The target is the mitotic spindle assembly checkpoint protein MAD2A from Strongyloididae: MDVKTSVETKSITLQGSAQIIKDLFYYSINNILFQREIYPSDTFCRVKKWNVTLMASTDKKVKFYLDSLLKQIEVWLATKKLKKLVVAIVSVESNETVEKWEFDIETDNEVSVDGPIKSKKYDEESVRNQIGVVIRQITASVSFLPLLKDRCVFDIMAFTGDSTLPNSEWEATKDRVIKNAETTVFRDCNTGIHNVKTKVHYQVDS

The starting nanobody, numbered sequentially and not by an antibody scheme, is: QVQLVETGGGLVQPGGSLRLSCTASGFPIDFARITWYRQAPGKQRELVAVIISSGGNTNYTDSVRGRFTISRDNTKNMVYLQMNSLKPEDTAVYYCNVNGLGSWGQGTQVTVSS

Predicted complex (target, then binder):
Amino acid sequence: MDVKTSVETKSITLQGSAQIIKDLFYYSINNILFQREIYPSDTFCRVKKWNVTLMASTDKKVKFYLDSLLKQIEVWLATKKLKKLVVAIVSVESNETVEKWEFDIETDNEVSVDGPIKSKKYDEESVRNQIGVVIRQITASVSFLPLLKDRCVFDIMAFTGDSTLPNSEWEATKDRVIKNAETTVFRDCNTGIHNVKTKVHYQVDS
Amino acid sequence: QVQLVETGGGLVQPGGSLRLSCTASGFPIDFARITWYRQAPGKQRELVAVIISSGGNTNYTDSVRGRFTISRDNTKNMVYLQMNSLKPEDTAVYYCNVNGLGSWGQGTQVTVSS
């Protein structure tokens, strides 16, 4: 996973920011899968990045799937098309979504490859710290998230601003509905170009 | 390079059945959300069925529920759409797709007419 070097560059491009956010998604997804025990803990290994210890899947197929998905996601970030990424936790037995992680993306209106503004001020240390905070908040979330009662699987969807297809999939399949939902909003992560707001929606006891 | 190839379409009488196949190459489907869509002439592409993860959770648009069944074979890297009790309004080009990978195949034509 490539991160911005420790070079004291004072600016970041749309492409550079997209790569950072793609890495944030990769490790956030892995952390969710680990902390929520969607896969056994011994199928993850430790990785040090952003001054935190992260978990990453060692399963070749999971890695290949996430790499393939996030390659396309990076393109959408770099072209300002990505609006939301959702990781849903679905009960196998009931086919209900019991937990949903949303990453809402806002992209700077001024930066572009072709326009007069091609980069923005970049504070690498601040961004690294913001990423660390979000990752640690995901880790800490096990203290307030309900136990998953059933065997669960994950489902990942990306939403772009140019198409209604991802939204239609949610609406047609009703995957986005969580009964008796509570929501917790985490700290934002802002690279100077992309701002990511992380939320978890979860089913509470009825 | 991720490619999805749809096969199994054809001409069938009302009340008949067809089984569509979606073959994935360059990408293991085990954890992917695989969706069948269809597009009738002059209409927008619409969702038909979805299957997520190796756990086999499925869902369907209301107009096909009970008639169509989506399934997957991870060892063959294939997804299927079994279509029973076909109606003229099921006539369309059918596509399979993986959300987040962006590519559409050529689709497979299903025509239901007497």
């Amino acid at each position: 996973m490539d991160v911005k070097t420790s070079v004291e560059t004072k600016s970041i491009t749309l492409q550079g920011s997209a790569q950072i956010i793609k890495d944030l998604f990769y490790y956030s997804i892995n952390n969710i899968l680990f902390q929520r025990e969607i896969y056994p803990s011994d199928t993850f290994c430790r990785v040090k990045k952003w001054n935190v210890t992260l978990m990453a899947s060692t399963d070749k197929k999971v890695k290949f799937y996430l790499d393939s998905l996030l390659k396309q996601i990076e393109v959408w970030l770099a072209t300002k098309k990505l609006k939301k990424l959702v990781v849903a936790i679905v009960s196998v037995e009931s086919n209900e979504t019991v937990e949903k992680w949303e990453f809402d993306i806002e992209t700077d209106n001024e930066v572009s490859v072709d326009g007069p503004i091609k980069s923005k001020k970049y504070d690498e240390e601040s961004v690294r710290n913001q990423i660390g905070v979000v990752i640690r908040q995901i880790t800490a979330s096990v203290s307030f998230l309900p136990l998953l009662k059933d065997r669960c699987v994950f489902d990942i969807m990306a939403f772009t601003g140019d198409s209604t297809l991802p939204n239609s999939e949610w609406e047609a399949t009703k995957d986005r509905v969580i009964k008796n939902a509570e929501t917790t909003v985490f700290r934002d992560c802002n690279t100077g170009i992309h701002n990511v707001k992380t939320k978890v929606h979860y089913q509470v006891d009825s | 390079q991720v490619q999805l190839v749809e096969t199994g379409g054809g001409l069938v009488q009302p009340g008949g059945s067809l089984r569509l196949s979606c073959t994935a190459s360059g990408f293991p489907i085990d954890f992917a959300r695989i969706t069948w869509y269809r597009q009738a002439p002059g209409k927008q592409r619409e969702l038909v069925a979805v299957i997520i993860s190796s756990g086999g959770n499925t869902n369907y648009t209301d107009s096909v529920r009970g008639r169509f069944t989506i399934s997957r074979d991870n060892t063959k890297n294939m997804v299927y759409l079994q279509m029973n009790s076909l109606k003229p309004e099921d006539t369309a080009v059918y596509y399979c797709n993986v959300n987040g990978l962006g590519s559409w195949g050529q689709g497979t034509q299903v025509t239901v007419s007497s």

All structures and outcomes here come from computation, not from experiment.

In which direction does R33→L push predicted binding? In the starting nanobody, our first template, R33 of CDR1 lies against the target's D155 and M157 and forms salt bridges with D155, E169 and D175. Steeply downward, and the mutant cannot be placed on the target with any confidence. Leucine has no charge to offer this acidic patch, which probably explains the loss. R33 stays.

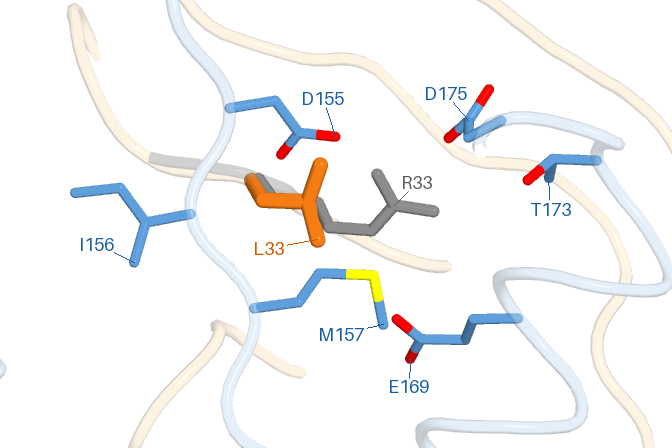
R33→L laid onto the template's pose near target D155, M157, E169 and D175, with the old side chain gray, the new one orange and target residues blue. Throughout, dashed lines are the polar contacts of just the one model drawn; the text follows the consensus of the predictions, so the two can differ.

What happens to binding in the S53→G mutant, which removes a CDR2 side chain resting on the target's V153? It likely goes up. G53 only grazes the target's F154, so new contacts do not explain the gain. Glycine may relieve crowding or let the loop bend in a way that other residues resist. This mutant becomes the template.

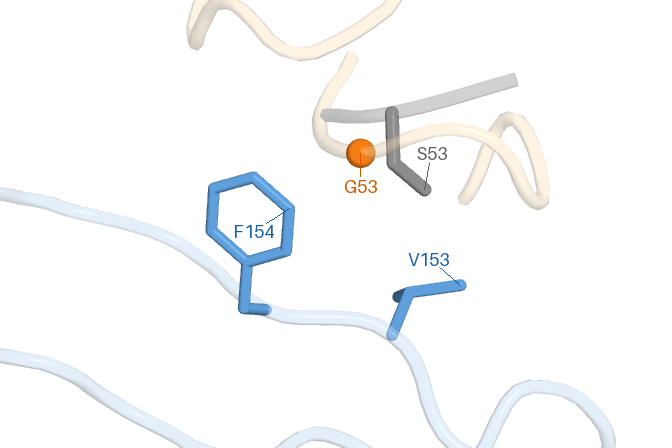
S53→G beside target V153 and F154.

If F31→L were made, would binding suffer? This CDR1 ring nestles among the target's K61, V62, Y65 and F154. No, it is predicted to hold about steady. Leucine keeps all those neighbors except F154. Elsewhere, the nanobody's D30 loses its salt bridge to target K61, while its F27 and P28 reach target L69 and S68. Gains and losses may cancel, and the template keeps F31.

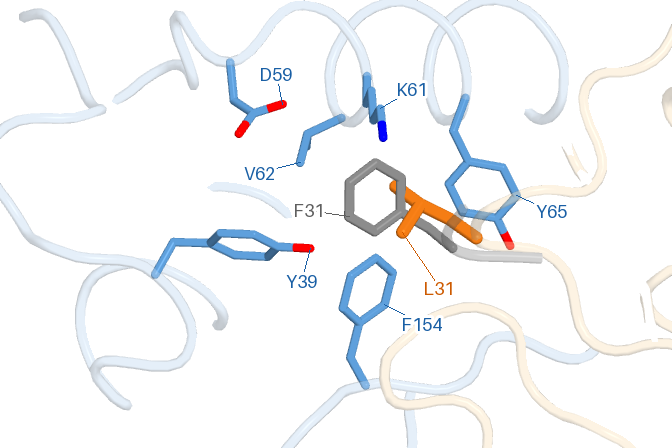
F31→L among target K61, V62, Y65 and F154.

Compared with the template, does N57→Y improve binding? N57 in CDR2 hydrogen-bonds to the target's backbone at S91 and V92, and both touches and hydrogen-bonds to N95. No, predicted binding declines sharply. Tyrosine still leans on N95 but makes none of those bonds. A short amide apparently fits polar groups that a long aromatic side chain overshoots, so N57 remains.

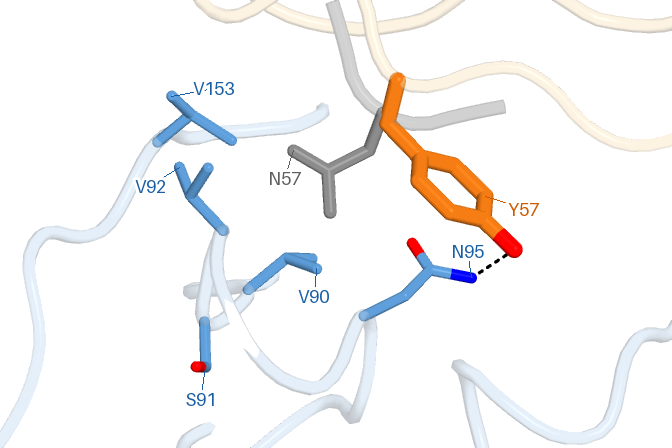
N57→Y near target S91, V92 and N95.

In what direction, if any, would G26→E move binding, given that this CDR1 glycine has no lasting contact with the target? Downward, in the prediction. Glutamate merely brushes target F64, and the nanobody's Y37 picks up target P166. These contacts do not explain the decline, though the loop may need glycine's flexibility. The mutation is dropped.

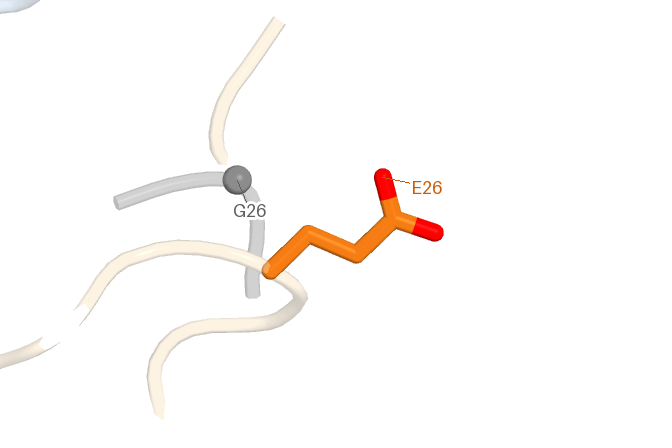
G26→E, with no target residue close enough to be drawn.

I52 in CDR2 sits against the target's V90 and D155. Which way does I52→H push binding? The computed direction is downward. Histidine hydrogen-bonds to D155 but lets go of V90, and several contacts shift elsewhere. A new polar bond seems not to repay the loss of a snug hydrophobic fit, so the template keeps I52.

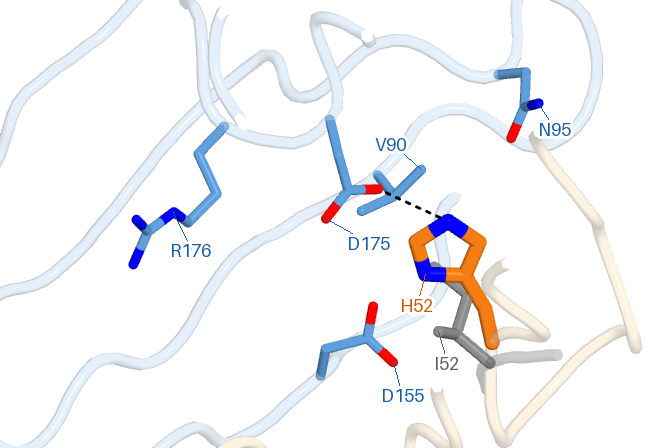
I52→H near target V90 and D155.

What happens to binding with R33→S? In the current template, the arginine touches target D155 and M157 and pairs with the charges of D155 and D175, though the target's positive R176 is close by. Binding likely falls a long way, and no reliable bound arrangement emerges. Small, polar serine does no better than greasy leucine, suggesting that the site needs arginine's reach and charge. R33 is retained.

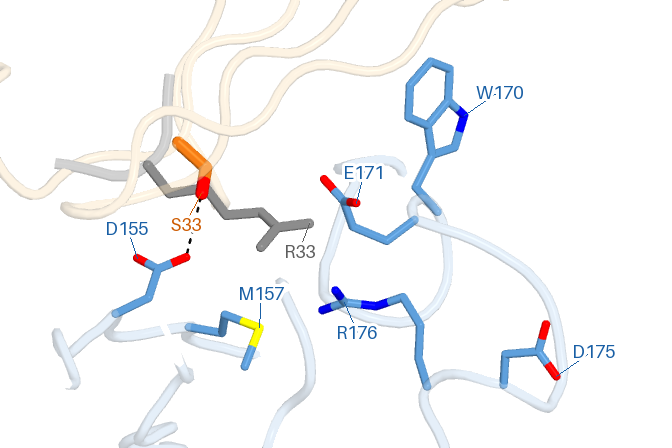
R33→S laid onto the template's pose near target D155, M157, D175 and R176.

Would binding suffer if N99→A removed the CDR3 amide that hydrogen-bonds to the backbone of target A158? Yes, it is expected to. Alanine makes only glancing contact with target L69 and I156. A methyl group cannot replace the hydrogen bond, which probably helps hold CDR3 against the target's strand. N99 stays.

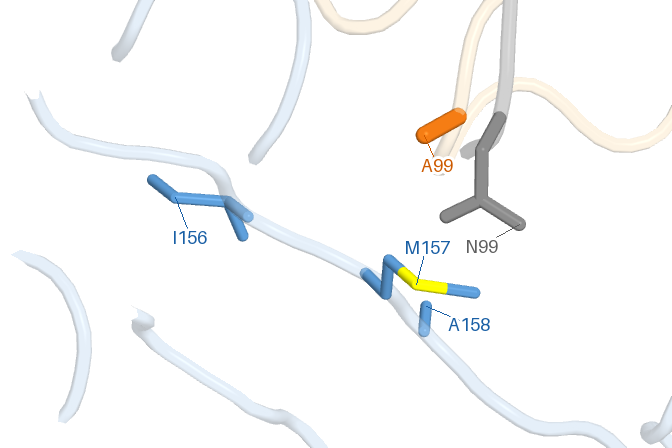
N99→A beside target I156, M157 and A158.

Does the G53→M version bind better than the template, whose glycine just skims target F154? No, modelled binding declines. Methionine settles on target V153, and the nanobody's F27 and Y37 gain contact with target F64 and P166. More contact need not mean a better design: serine also touched V153 and also trailed glycine, so a side chain here may strain the loop. G53 is kept.

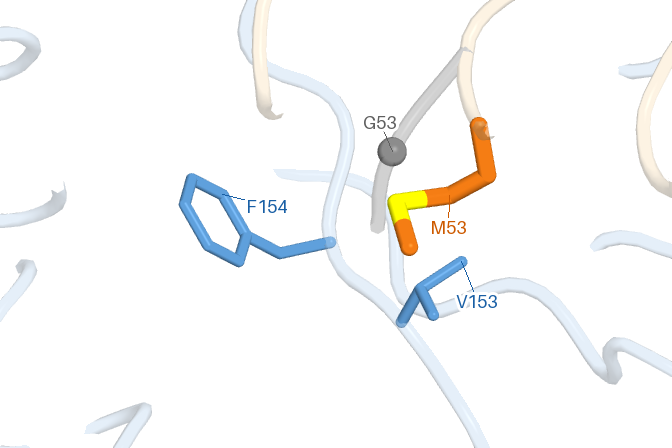
G53→M beside target V153 and F154.

D30 in CDR1 rests against the target's K61 and forms a salt bridge with it. In what direction, if any, would D30→Y move binding? In neither; the prediction stays about level. Tyrosine still lies along K61 and now hydrogen-bonds to its backbone. The nanobody's F27 and P28 gain target L69 and S68, while its N99 trades the bond to target A158 for one to Y65. The salt bridge appears replaceable, but with no net gain, D30 remains.

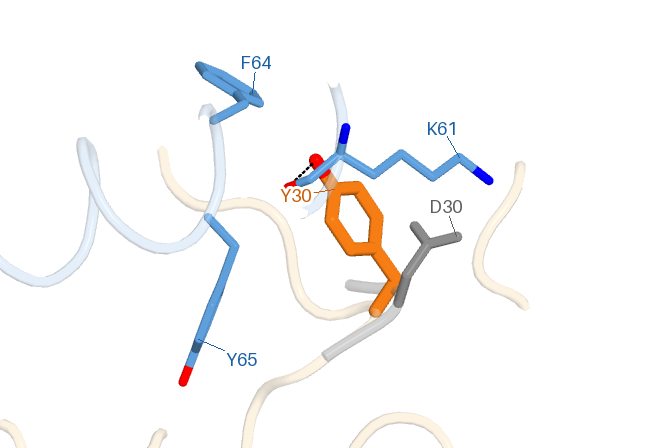
D30→Y near target K61, F64 and Y65.

In which direction does N57→H push binding, when it replaces the amide bonded to target N95 and to the backbone of S91 and V92? Downward, by the calculation. Histidine preserves the bond to N95 but not those to the backbone, and the neighboring nanobody residue T58 loses its own bond to N95. Retaining some hydrogen bonding may be why histidine costs less than tyrosine. The template keeps asparagine.

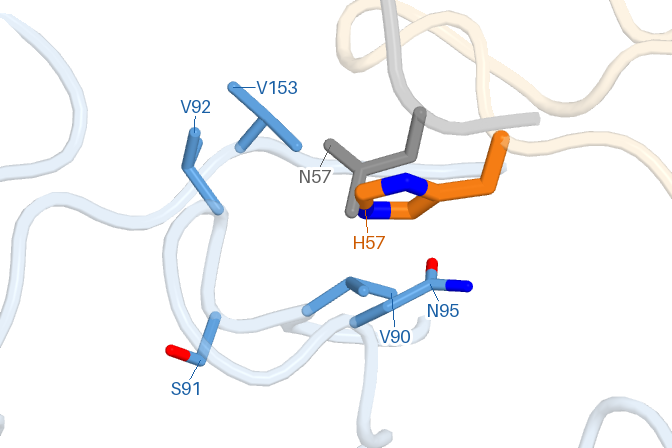
N57→H near target S91, V92 and N95.

What becomes of binding in the G55→L mutant, where the original CDR2 glycine hardly reaches target V153? It likely drops a great deal. Leucine presses on target V90, V92, N95 and V153, and the nanobody shifts its position. Its S54 gains a backbone hydrogen bond to target D155, but R33 loses both the D155 salt bridge and its contact with M157, and I52 leaves target V90. The added bulk seems to pry more valuable contacts apart, so G55 stays.

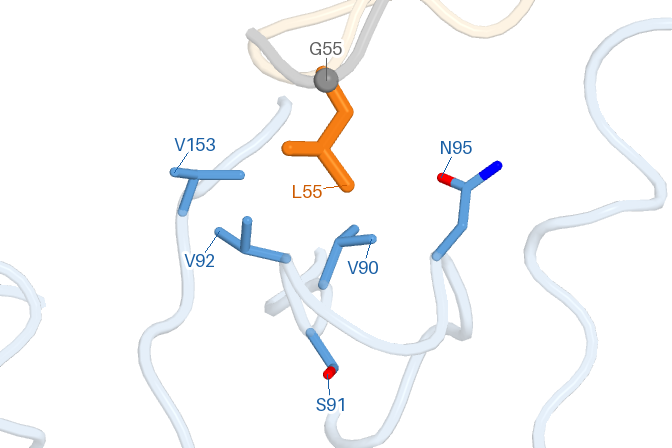
G55→L, with the template laid onto the new pose, near target V90, V92, N95 and V153.

If G53→L replaced the glycine that lightly touches target F154, would binding suffer? Yes, predicted binding would suffer badly. Leucine finds no stable partner on the target. With serine, methionine and leucine all behind glycine, the likeliest reading is that this turn needs either the empty space or glycine's backbone freedom. The template is unchanged.

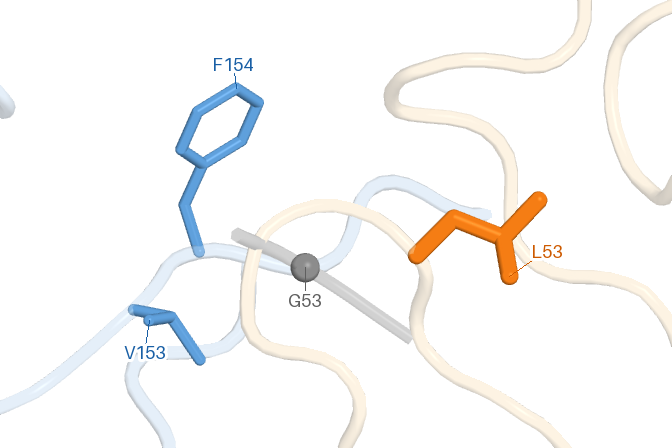
G53→L beside target V153 and F154.

G100 in CDR3 makes only faint contact with the target's L69, Q72 and W76. Against the template, does G100→A improve binding? Yes, computed binding improves. The new methyl group sits against L69, plausibly filling a small hydrophobic gap beside the target's helix, and alanine may also steady the loop. This mutant, carrying S53→G + G100→A, becomes the template.

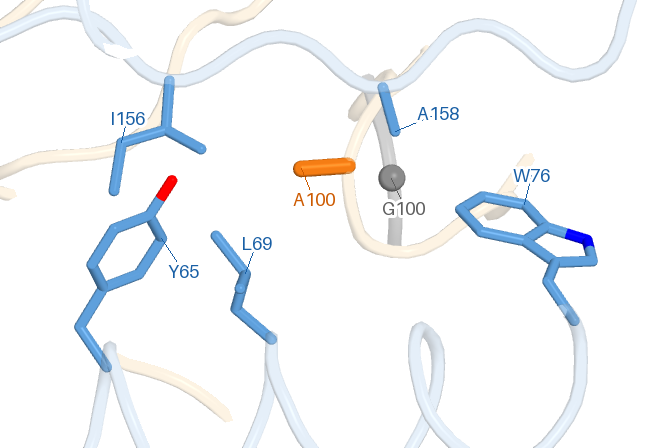
G100→A among target Y65, L69, W76, I156 and A158.

Which way, if any, would A32→M move binding? This CDR1 alanine is tucked against the target's Y65. Far downward, according to the prediction, which yields no trustworthy placement for the mutant. There are thus no new contacts to read, but a space that suits a methyl group is probably too tight for methionine. A32 is kept.

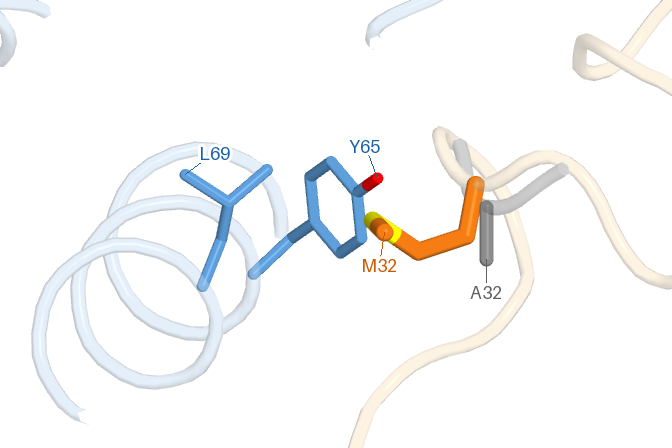
A32→M laid onto the template's pose near target Y65 and L69.

In which direction does I52→L push binding, swapping the CDR2 side chain on target V90 and D155 for its isomer? The modelled effect is downward. Leucine touches the same residues, while the nanobody's framework W104 loses target L165. The local contacts offer no explanation, although the declines with both histidine and leucine suggest that isoleucine's branching near the backbone matters. I52 stays.

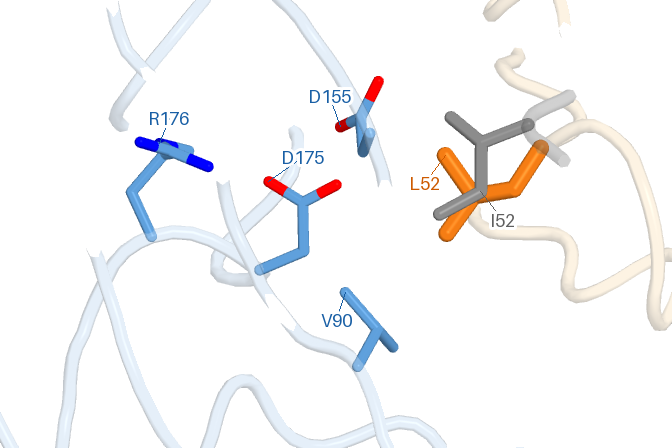
I52→L near target V90 and D155.

What happens to binding with G102→S, at a CDR3 glycine that only brushes target Q72 and W76? It likely goes down. Serine makes fuller contact with both, but the nanobody's R33 loses its salt bridge to target D175. Even a small side chain here may nudge the nanobody away from a more useful interaction. The mutation is not kept.

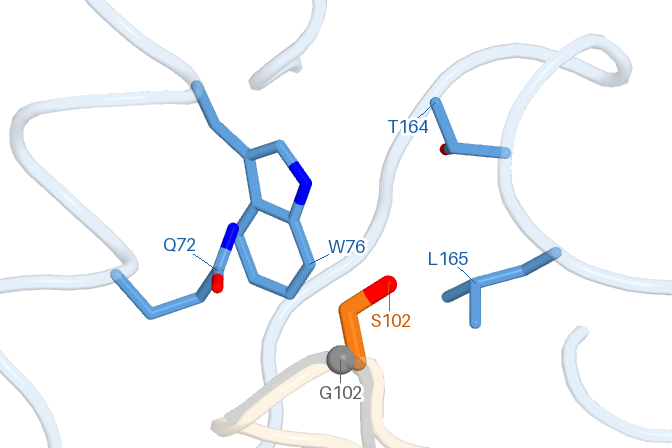
G102→S near target Q72, W76, T164 and L165.

The best design overall carries S53→G + G100→A and is predicted to bind far better than the starting nanobody: QVQLVETGGGLVQPGGSLRLSCTASGFPIDFARITWYRQAPGKQRELVAVIIGSGGNTNYTDSVRGRFTISRDNTKNMVYLQMNSLKPEDTAVYYCNVNALGSWGQGTQVTVSS

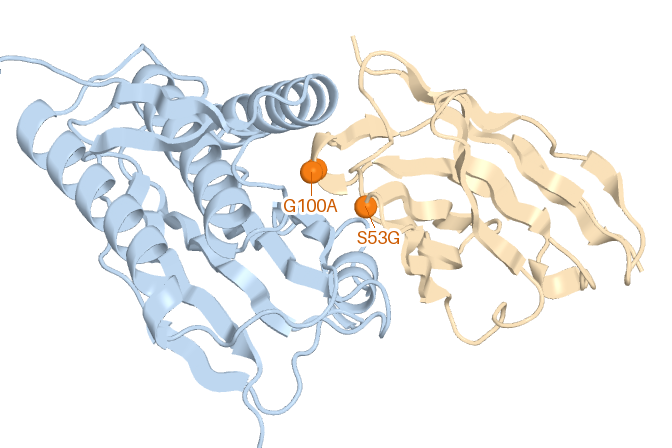
The final complex, with the target pale blue, the nanobody pale orange and the side chains that differ from the start as orange spheres.

Against this target, the predictions favor a nanobody anchored by well-placed polar side chains: arginine at 33 for the target's acidic D155 and D175, asparagine at 57 for the region around target N95, and asparagine at 99 for the backbone of target A158. Around these, they favor closely sized hydrophobic groups, with isoleucine at 52 on target V90, alanine at 32 on target Y65 and alanine at 100 on target L69. Nanobody positions 30 and 31, facing the target's K61 helix, are more forgiving and accept tyrosine and leucine respectively.

The predictions also favor glycine at nanobody positions 26, 53, 55 and 102 over every alternative tried. They argue against removing the charge at 33, putting rings at 52 or 57, or adding bulk at 32, 53 or 55. An extra contact appears worth having only when it leaves the loops at ease and the existing anchors in place.